# A helical minibinder against an arsenical resistance operon repressor

The starting design is a 94-residue minibinder that lays its second helix across the arsenical resistance operon repressor from Alphaproteobacteria, while its first helix reaches a target loop. Every structure and every effect on binding described here comes from computation rather than experiment.

Target sequence: MEYATNIFFALSDPIRLRGLALMAKEGELCVCELTHALQAGQPQISKHMATLRDAGLVKDRRDAQWVLYSLASDAPQWVQDAVAAAVKGISEDRRHADDVGRLKSMTTRPPRERVA

Starting binder sequence: SEREKAEIYRLLAMYERQIQRLAARFNKYAEQQAALSAKLNRLRAEGKPEHKARIAEIKAEFDYVLDQQMDLETRMARAEKKQGFLRIRLAELN

A model of the two together, with the target as the first chain:
């Protein structure tokens, strides 16, 4: 019971939902990209990512000096389905469309690790 | 009961103080991380082979500091979650 309620607690914030939707669309995003797209302060975004990570909804990895976040592909299927449903529920929301637009127009995005 | 509500308010305040203390520690590491990042950027831009060992040392320190920041963020997130559930309980009592 507590595991499920923790997941829905993590999903119950507008900024966290919008961040999940962006990661679903983009794959991996750094804090600076999320900060720009979501128009929130970097400390606030970092704490939201920690909440999502602690609930098992996102994973991080390091690339040079950046932390990259993505949806947790190793989460149980029902958790992945819950995230997908939440993202679908806001897919037509104007705020999500604006987030996508800001990300697309971002002129400087951190480089990713070179393909070996 | 009013006694139960008063205890919830006390616990909410306790977690708020904990979050503030964790945030202060986080901010000190954030200053260190910015300085280490700037030093890494400068040394890498100079491109001198003799800096390779020094760059590795600074990168290890940067990674350690980033680990501390992420741990503090997780601890703050957990305290915030505790506050969230306490607020739900408070609403049930009103």
């Amino acid at each position: 019971m507590e595991y499920a309620t923790n997941i829905f607690f993590a999903l119950s914030d507008p900024i966290r939902l919008r961040g999940l939707a962006l990661m679903a669309k983009e794959g991996e995003l750094c804090v600076c990209e999320l900060t720009h797209a979501l128009q929130a302060g970097q400390p606030q975004i970092s704490k939201h990512m920690a909440t999502l990570r602690d609930a098992g909804l996102v994973k991080d990895r390091r690339d040079a000096q950046w932390v990259l976040y993505s949806l947790a592909s190793d989460a149980p299927q029902w958790v992945q389905d819950a995230v997908a449903a939440a993202v679908k529920g806001i897919s037509e929301d104007r705020r999500h469309a604006d987030d996508v637009g800001r990300l697309k127009s971002m002129t400087t995005r951190p480089p990713r690790e070179r393909v070996a | 009961s009013e006694r139960e509500k008063a205890e919830i308010y006390r616990l909410l305040a306790m977690y708020e103080r904990q979050i503030q203390r964790l945030a202060a520690r986080f901010n000190k590491y954030a200053e260190q991380q910015a300085a280490l990042s700037a030093k890494l950027n400068r040394l890498r831009a100079e491109g001198k082979p003799e800096h390779k060992a020094r760059i590795a040392e600074i990168k290890a320190e940067f990674d350690y500091v980033l680990d501390q920041q992420m741990d503090l963020e997780t601890r703050m997130a957990r305290a915030e979650k505790k506050q969230g559930f306490l607020r739900i309980r408070l609403a049930e009592l009103n």

At one end of the interface, binder residues Ser37, Leu40, Arg44 and Phe62 gather around the target's loop residue Gln65. Next, the binder's Asp63, Leu66, Asp67 and Met70 meet the target strands carrying Asp60, Arg62 and Val67. The stretch from Glu73 to Phe85 then crosses the target's helices. All replacements are in the binder, and each variant is compared with the working design, the best one up to that point.

## The target's strands and their flanks

In this binder, phenylalanine in place of Leu66 is predicted to reduce binding sharply. The ring lies against the target's Arg62 and Val67, as leucine does, but one turn along the second helix, Met70 loses its contacts with target Arg53 and Val67. The first helix gains some contacts, so the larger side chain may be shifting how the binder sits.

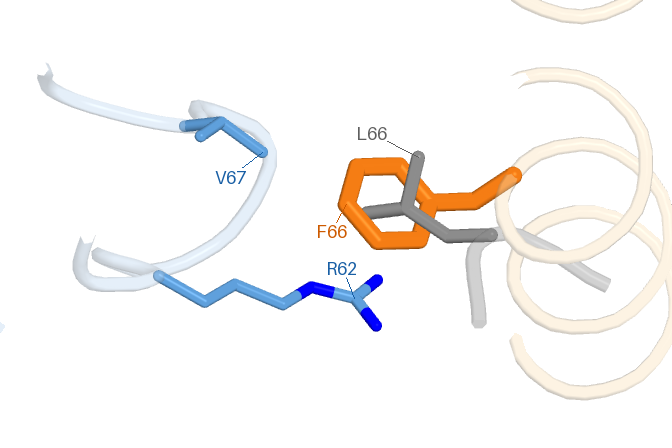
Phenylalanine (orange) in place of Leu66 (gray), with target Arg62 and Val67 in blue. Only one of the repeated predictions is pictured each time, with dashes for its possible hydrogen bonds; the discussion ignores those that don't recur across predictions.

The variant with aspartate in place of Phe62 falls far below the working design in predicted binding. Phenylalanine rests against the target's Gln65, whereas the aspartate variant cannot be placed reliably on the target. A short, charged group is probably a poor substitute for that nonpolar cover.

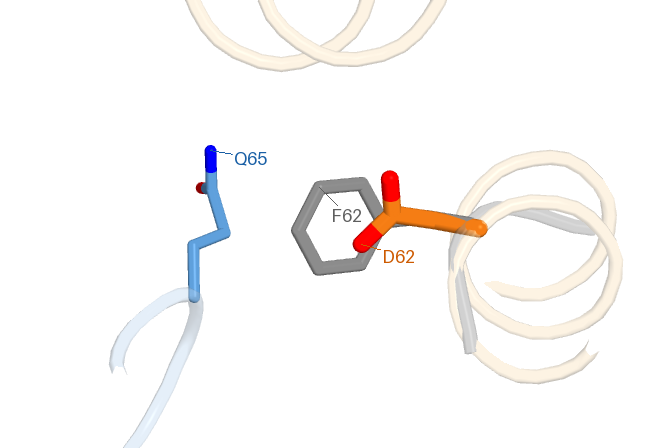
Aspartate in place of Phe62, overlaid on the earlier pose beside target Gln65.

Predicted affinity drops steeply with tyrosine in place of Asp67, glutamine in place of Ala77 and asparagine in place of Arg78. Originally, Asp67 and Arg78 form salt bridges with target Arg62 and Asp54, and Ala77 fits against target Ala50 and Thr51. The variant's binding mode is uncertain. Lost charge pairs and crowding are both plausible causes, but they cannot be separated.

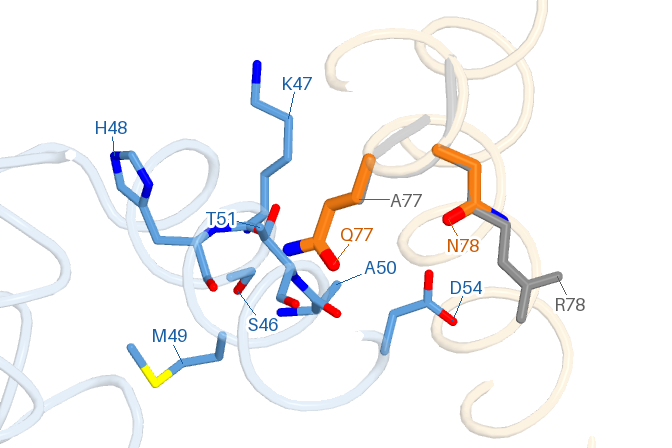
Glutamine in place of Ala77 and asparagine in place of Arg78, overlaid on the earlier pose near target Ala50, Thr51 and Asp54.

Together, asparagine in place of Ser37, proline in place of Leu66 and arginine in place of Glu73 are expected to weaken binding greatly. The original residues touch the target at Gln65, at Arg62 and Val67, and at Ser46, respectively, and no dependable model of the new complex emerges. Proline within a helix is a natural suspect, though it is not tested alone. The starting sequence remains the working design.

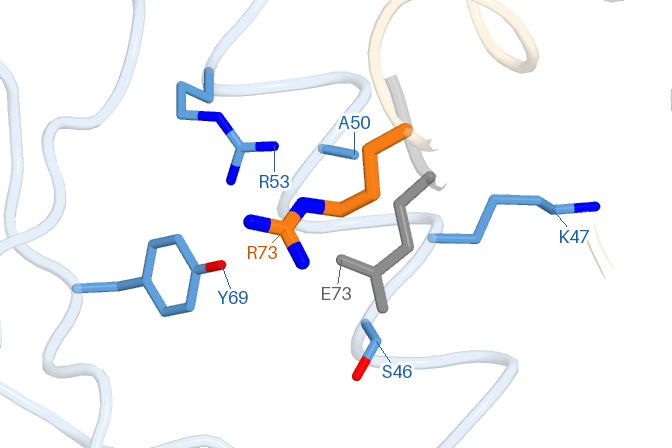
Arginine in place of Glu73, overlaid on the earlier pose near target Ser46, Lys47 and Arg53.

## The two ends of the interface

With leucine in place of Lys59, the binder outperforms the working design in predicted binding. Lysine, on the second helix, only grazes Ala64 in the target loop, while leucine settles against it, probably a better partner for a methyl group. Some hydrogen bonds to target Gln65 and Arg53 disappear, but the binder's Ala23 and Phe26 gain contacts around target Pro43. Leu59 is carried forward.

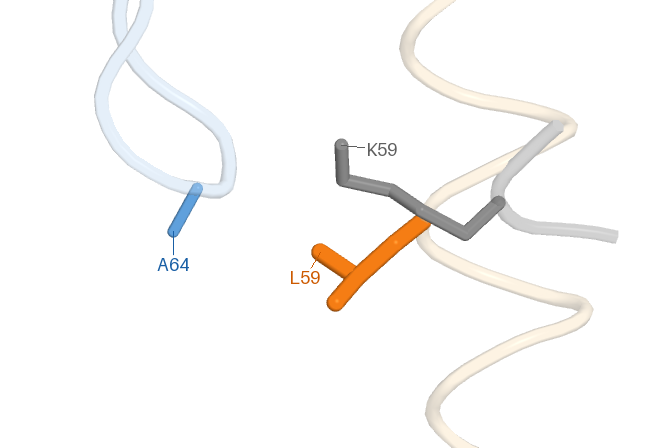
Leucine in place of Lys59, beside target Ala64.

Predicted affinity stays about the same with histidine in place of Lys81, at the opposite end. Either side chain hydrogen-bonds to the target's Asn6 and leans on its Phe9, which may explain the tie. Lys81 stays.

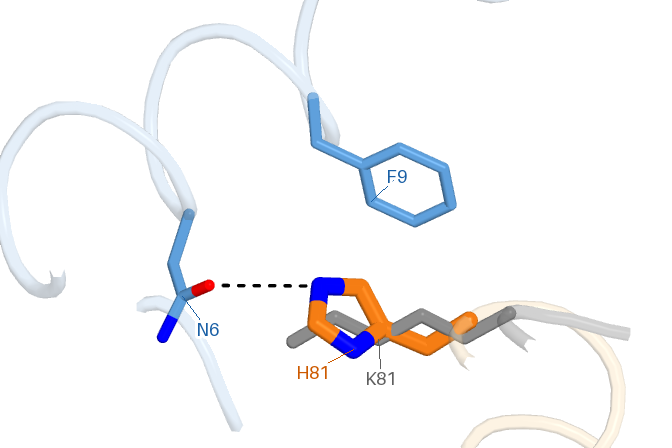
Histidine in place of Lys81, with target Asn6 and Phe9.

## The target helix around Ser46

On the first helix, leucine in place of Phe26 reduces modelled binding. The ring spans the target's Gln42, Pro43 and Ser46, whereas leucine makes no lasting contact, and the binder's Ala23 and Asn27 also come off Pro43. Aromatic faces often stack well on proline, and leucine seems to lack the reach and flat surface needed here.

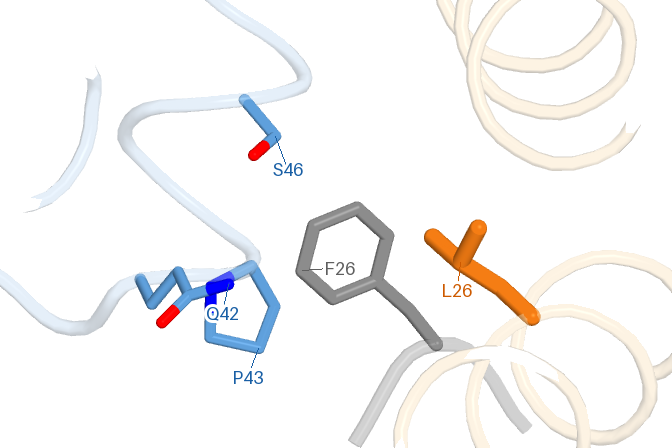
Leucine in place of Phe26, with target Gln42, Pro43 and Ser46.

The variant with alanine in place of Glu73 beats the working design in computed binding. In that design, glutamate touches target Ser46 and Ala50, forms a salt bridge with Arg53 and hydrogen-bonds to Tyr69. Alanine keeps only the Ser46 contact, while binder Thr74 regains a hydrogen bond to target Arg53. The contacts alone do not explain the gain; perhaps burying a long, charged side chain costs more than its bonds repay. Ala73 joins the working design.

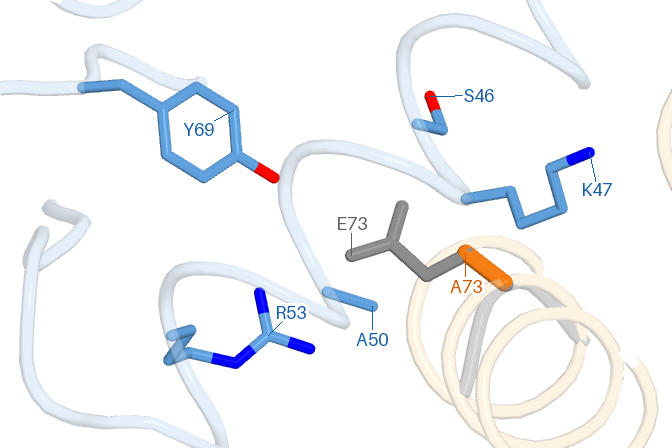
Alanine in place of Glu73, with target Ser46, Ala50, Arg53 and Tyr69.

Predicted affinity is essentially unchanged with tyrosine in place of Phe26. The ring still covers target Gln42, Pro43 and Ser46, and it adds a hydrogen bond to Ser46 that may merely replace one to water. Phe26 is retained.

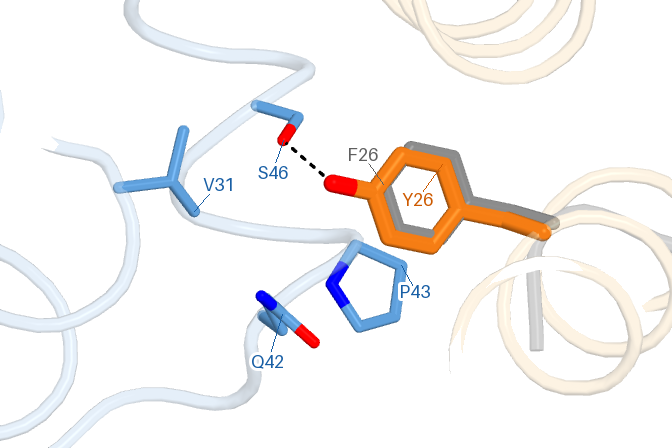
Tyrosine in place of Phe26, with target Gln42, Pro43 and Ser46.

## The target's loop, strands and neighbouring helix

In this binder, histidine in place of Asn41 and tyrosines in place of Leu59 and Leu66 leave predicted binding about where it was. Histidine gives up a marginal contact with target Gln65, and Tyr59 keeps the one with target Ala64. Tyr66 stays on target Val67 but trades Arg62 for Gln65, hydrogen-bonding to its backbone. These effects may be small or may cancel, and none of the replacements is kept.

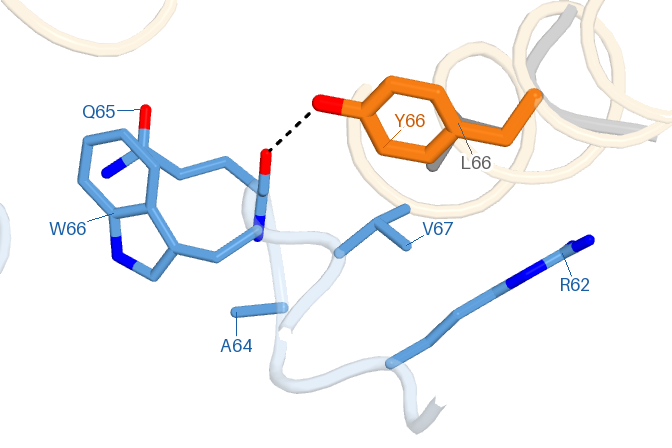
Tyrosine in place of Leu66, with target Arg62, Gln65 and Val67.

With threonine in place of Ala77, the binder is predicted to underperform the working design by a wide margin. Alanine nestles among target Lys47, Ala50 and Thr51. Threonine adds a hydrogen bond to Thr51 but loses Lys47, and binder Arg78 and Lys81 lose their polar links to target Asp54 and Asn6. The branched side chain probably wedges apart helices that need to lie close.

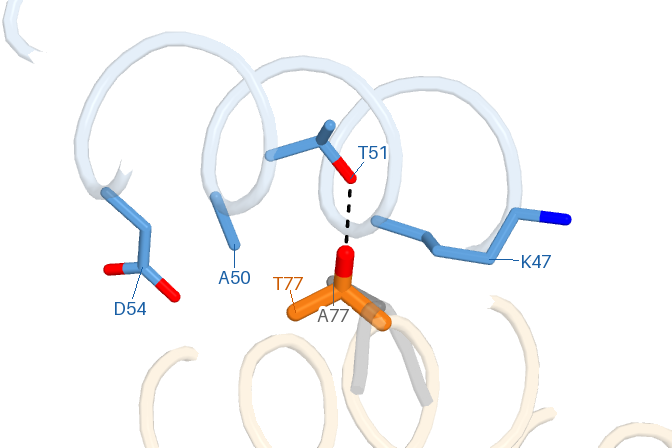
Threonine in place of Ala77, with target Lys47, Ala50, Thr51 and Asp54.

Predicted affinity holds roughly level with glutamate in place of Asp67. The longer acid loses the salt bridge to target Arg62, and the binder also gives up the Leu59 contact with target Ala64 and a hydrogen bond from Asp63. Why this costs so little is unclear, though Asp63 still supplies a salt bridge to Arg62. Asp67 remains.

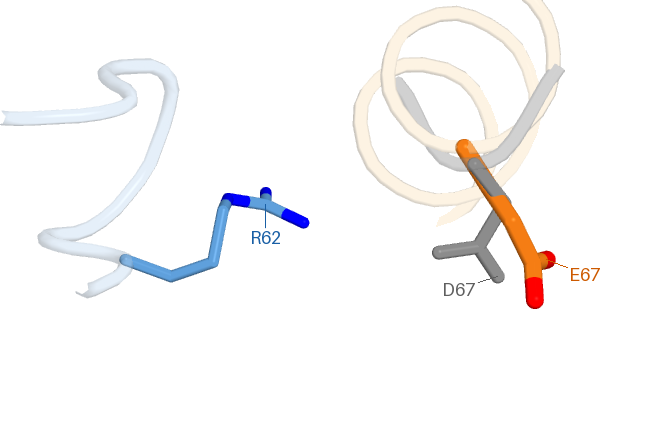
Glutamate in place of Asp67, beside target Arg62.

In combination, alanine in place of Ser37, leucine in place of Phe62 and phenylalanine in place of Leu66 boost predicted binding. Ala37 sits against target Gln65, which serine by now only brushes, and Leu62 preserves the packing there. Phe66 keeps target Arg62 and Val67 and extends to Gln65 and Trp66, while binder Gln33 and Asn41 recover hydrogen bonds to Gln65.

Phe66 alone fares badly in the starting design, so its surroundings appear to matter. The smaller Leu62, one turn away, may make room for the ring, but positions 37, 59 and 73 also differ, and no single replacement can take the credit. All three are carried forward.

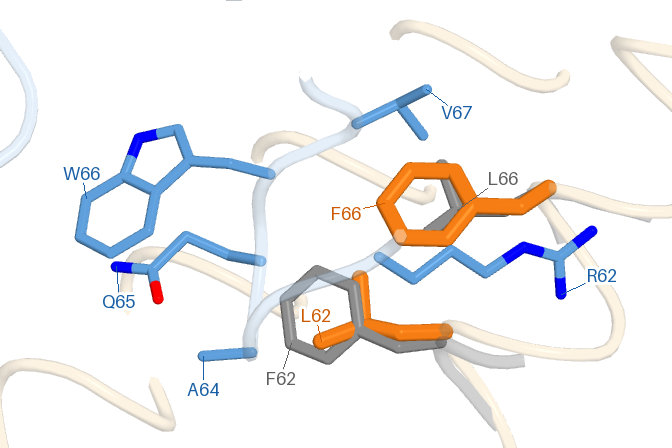
Phenylalanine in place of Leu66 and leucine in place of Phe62, with target Arg62, Gln65, Trp66 and Val67.

## Target Ser46 and the salt bridges

The variant with methionine in place of Ala73 trails the working design badly in predicted binding. Alanine lies against target Ser46, while methionine leaves the complex without a trustworthy arrangement. Since alanine also beats glutamate, the likely preference here is for small size rather than simply nonpolar character.

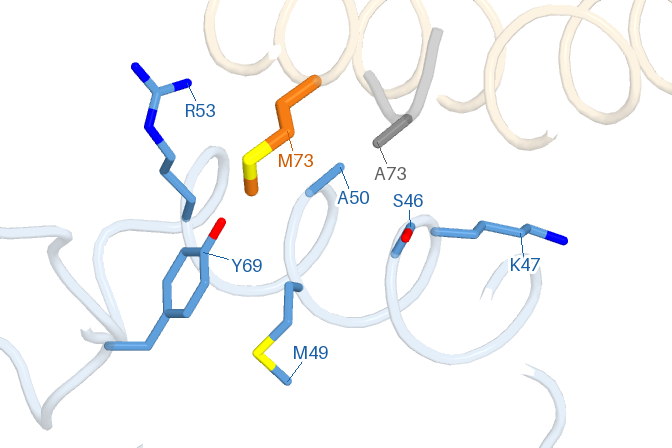
Methionine in place of Ala73, overlaid on the earlier pose near target Ser46, Ala50, Arg53 and Tyr69.

Predicted affinity for tyrosine in place of Phe26, now in the updated working design, again stays about the same. The ring covers the same target patch and hydrogen-bonds to Ser46, suggesting that the hydroxyl adds little in either setting. Phe26 stays.

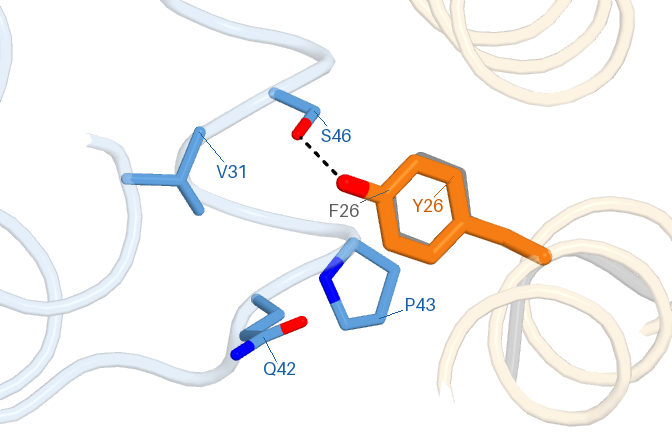
Tyrosine in place of Phe26, near target Val31, Gln42, Pro43 and Ser46.

In this binder, tyrosine in place of Asp63, serine in place of Asp67 and alanine in place of Arg78 greatly reduce expected binding. They remove both acids that pair with target Arg62 and the base that pairs with target Asp54, and the variant has no reliable placement. Losing those salt bridges together is a likely cause, although tyrosine's bulk could contribute. The set is not kept.

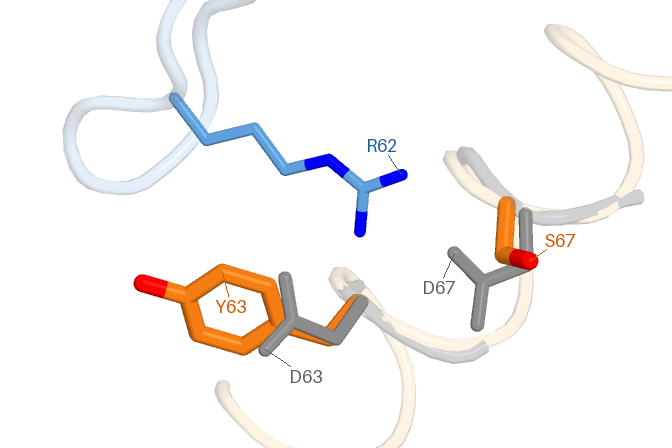
Tyrosine in place of Asp63 and serine in place of Asp67, overlaid on the earlier pose beside target Arg62.

## The whole interface

The best design carries Ala37, Leu59, Leu62, Phe66 and Ala73. Its predicted binding is far better than the start's, and its interface is modelled with confidence.

Final binder sequence: SEREKAEIYRLLAMYERQIQRLAARFNKYAEQQAALAAKLNRLRAEGKPEHKARIAEILAELDYVFDQQMDLATRMARAEKKQGFLRIRLAELN

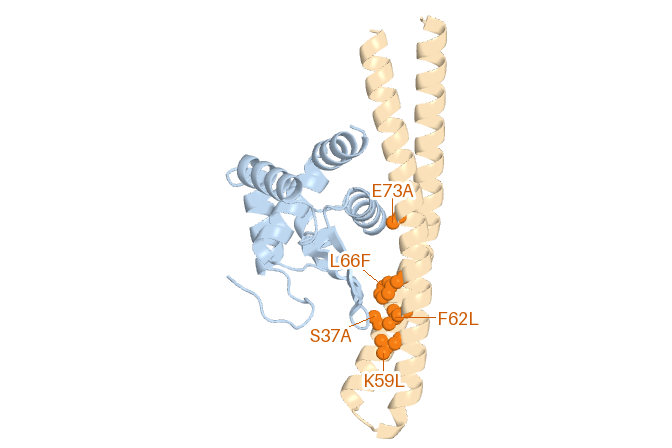
The final complex, with the target pale blue, the binder pale orange and side chains that differ from the start as orange spheres.

Around the target's loop and strands, the predictions favor nonpolar cover: leucine at binder position 59 against Ala64, and Ala37, Leu62 and Phe66 as a set around Gln65. Along the target helix, they favor an aromatic ring at binder position 26 over Pro43, and alanines at 73 and 77 where the helices approach closely. They also support keeping an acid opposite target Arg62 and a base opposite Asp54, supplied here by binder Asp63, Asp67 and Arg78, although that evidence comes from combined replacements and the Asp67 salt bridge alone appears dispensable. They argue against aspartate at 62, leucine at 26, larger side chains at 73 or 77, and introducing Phe66 without regard to its neighbours.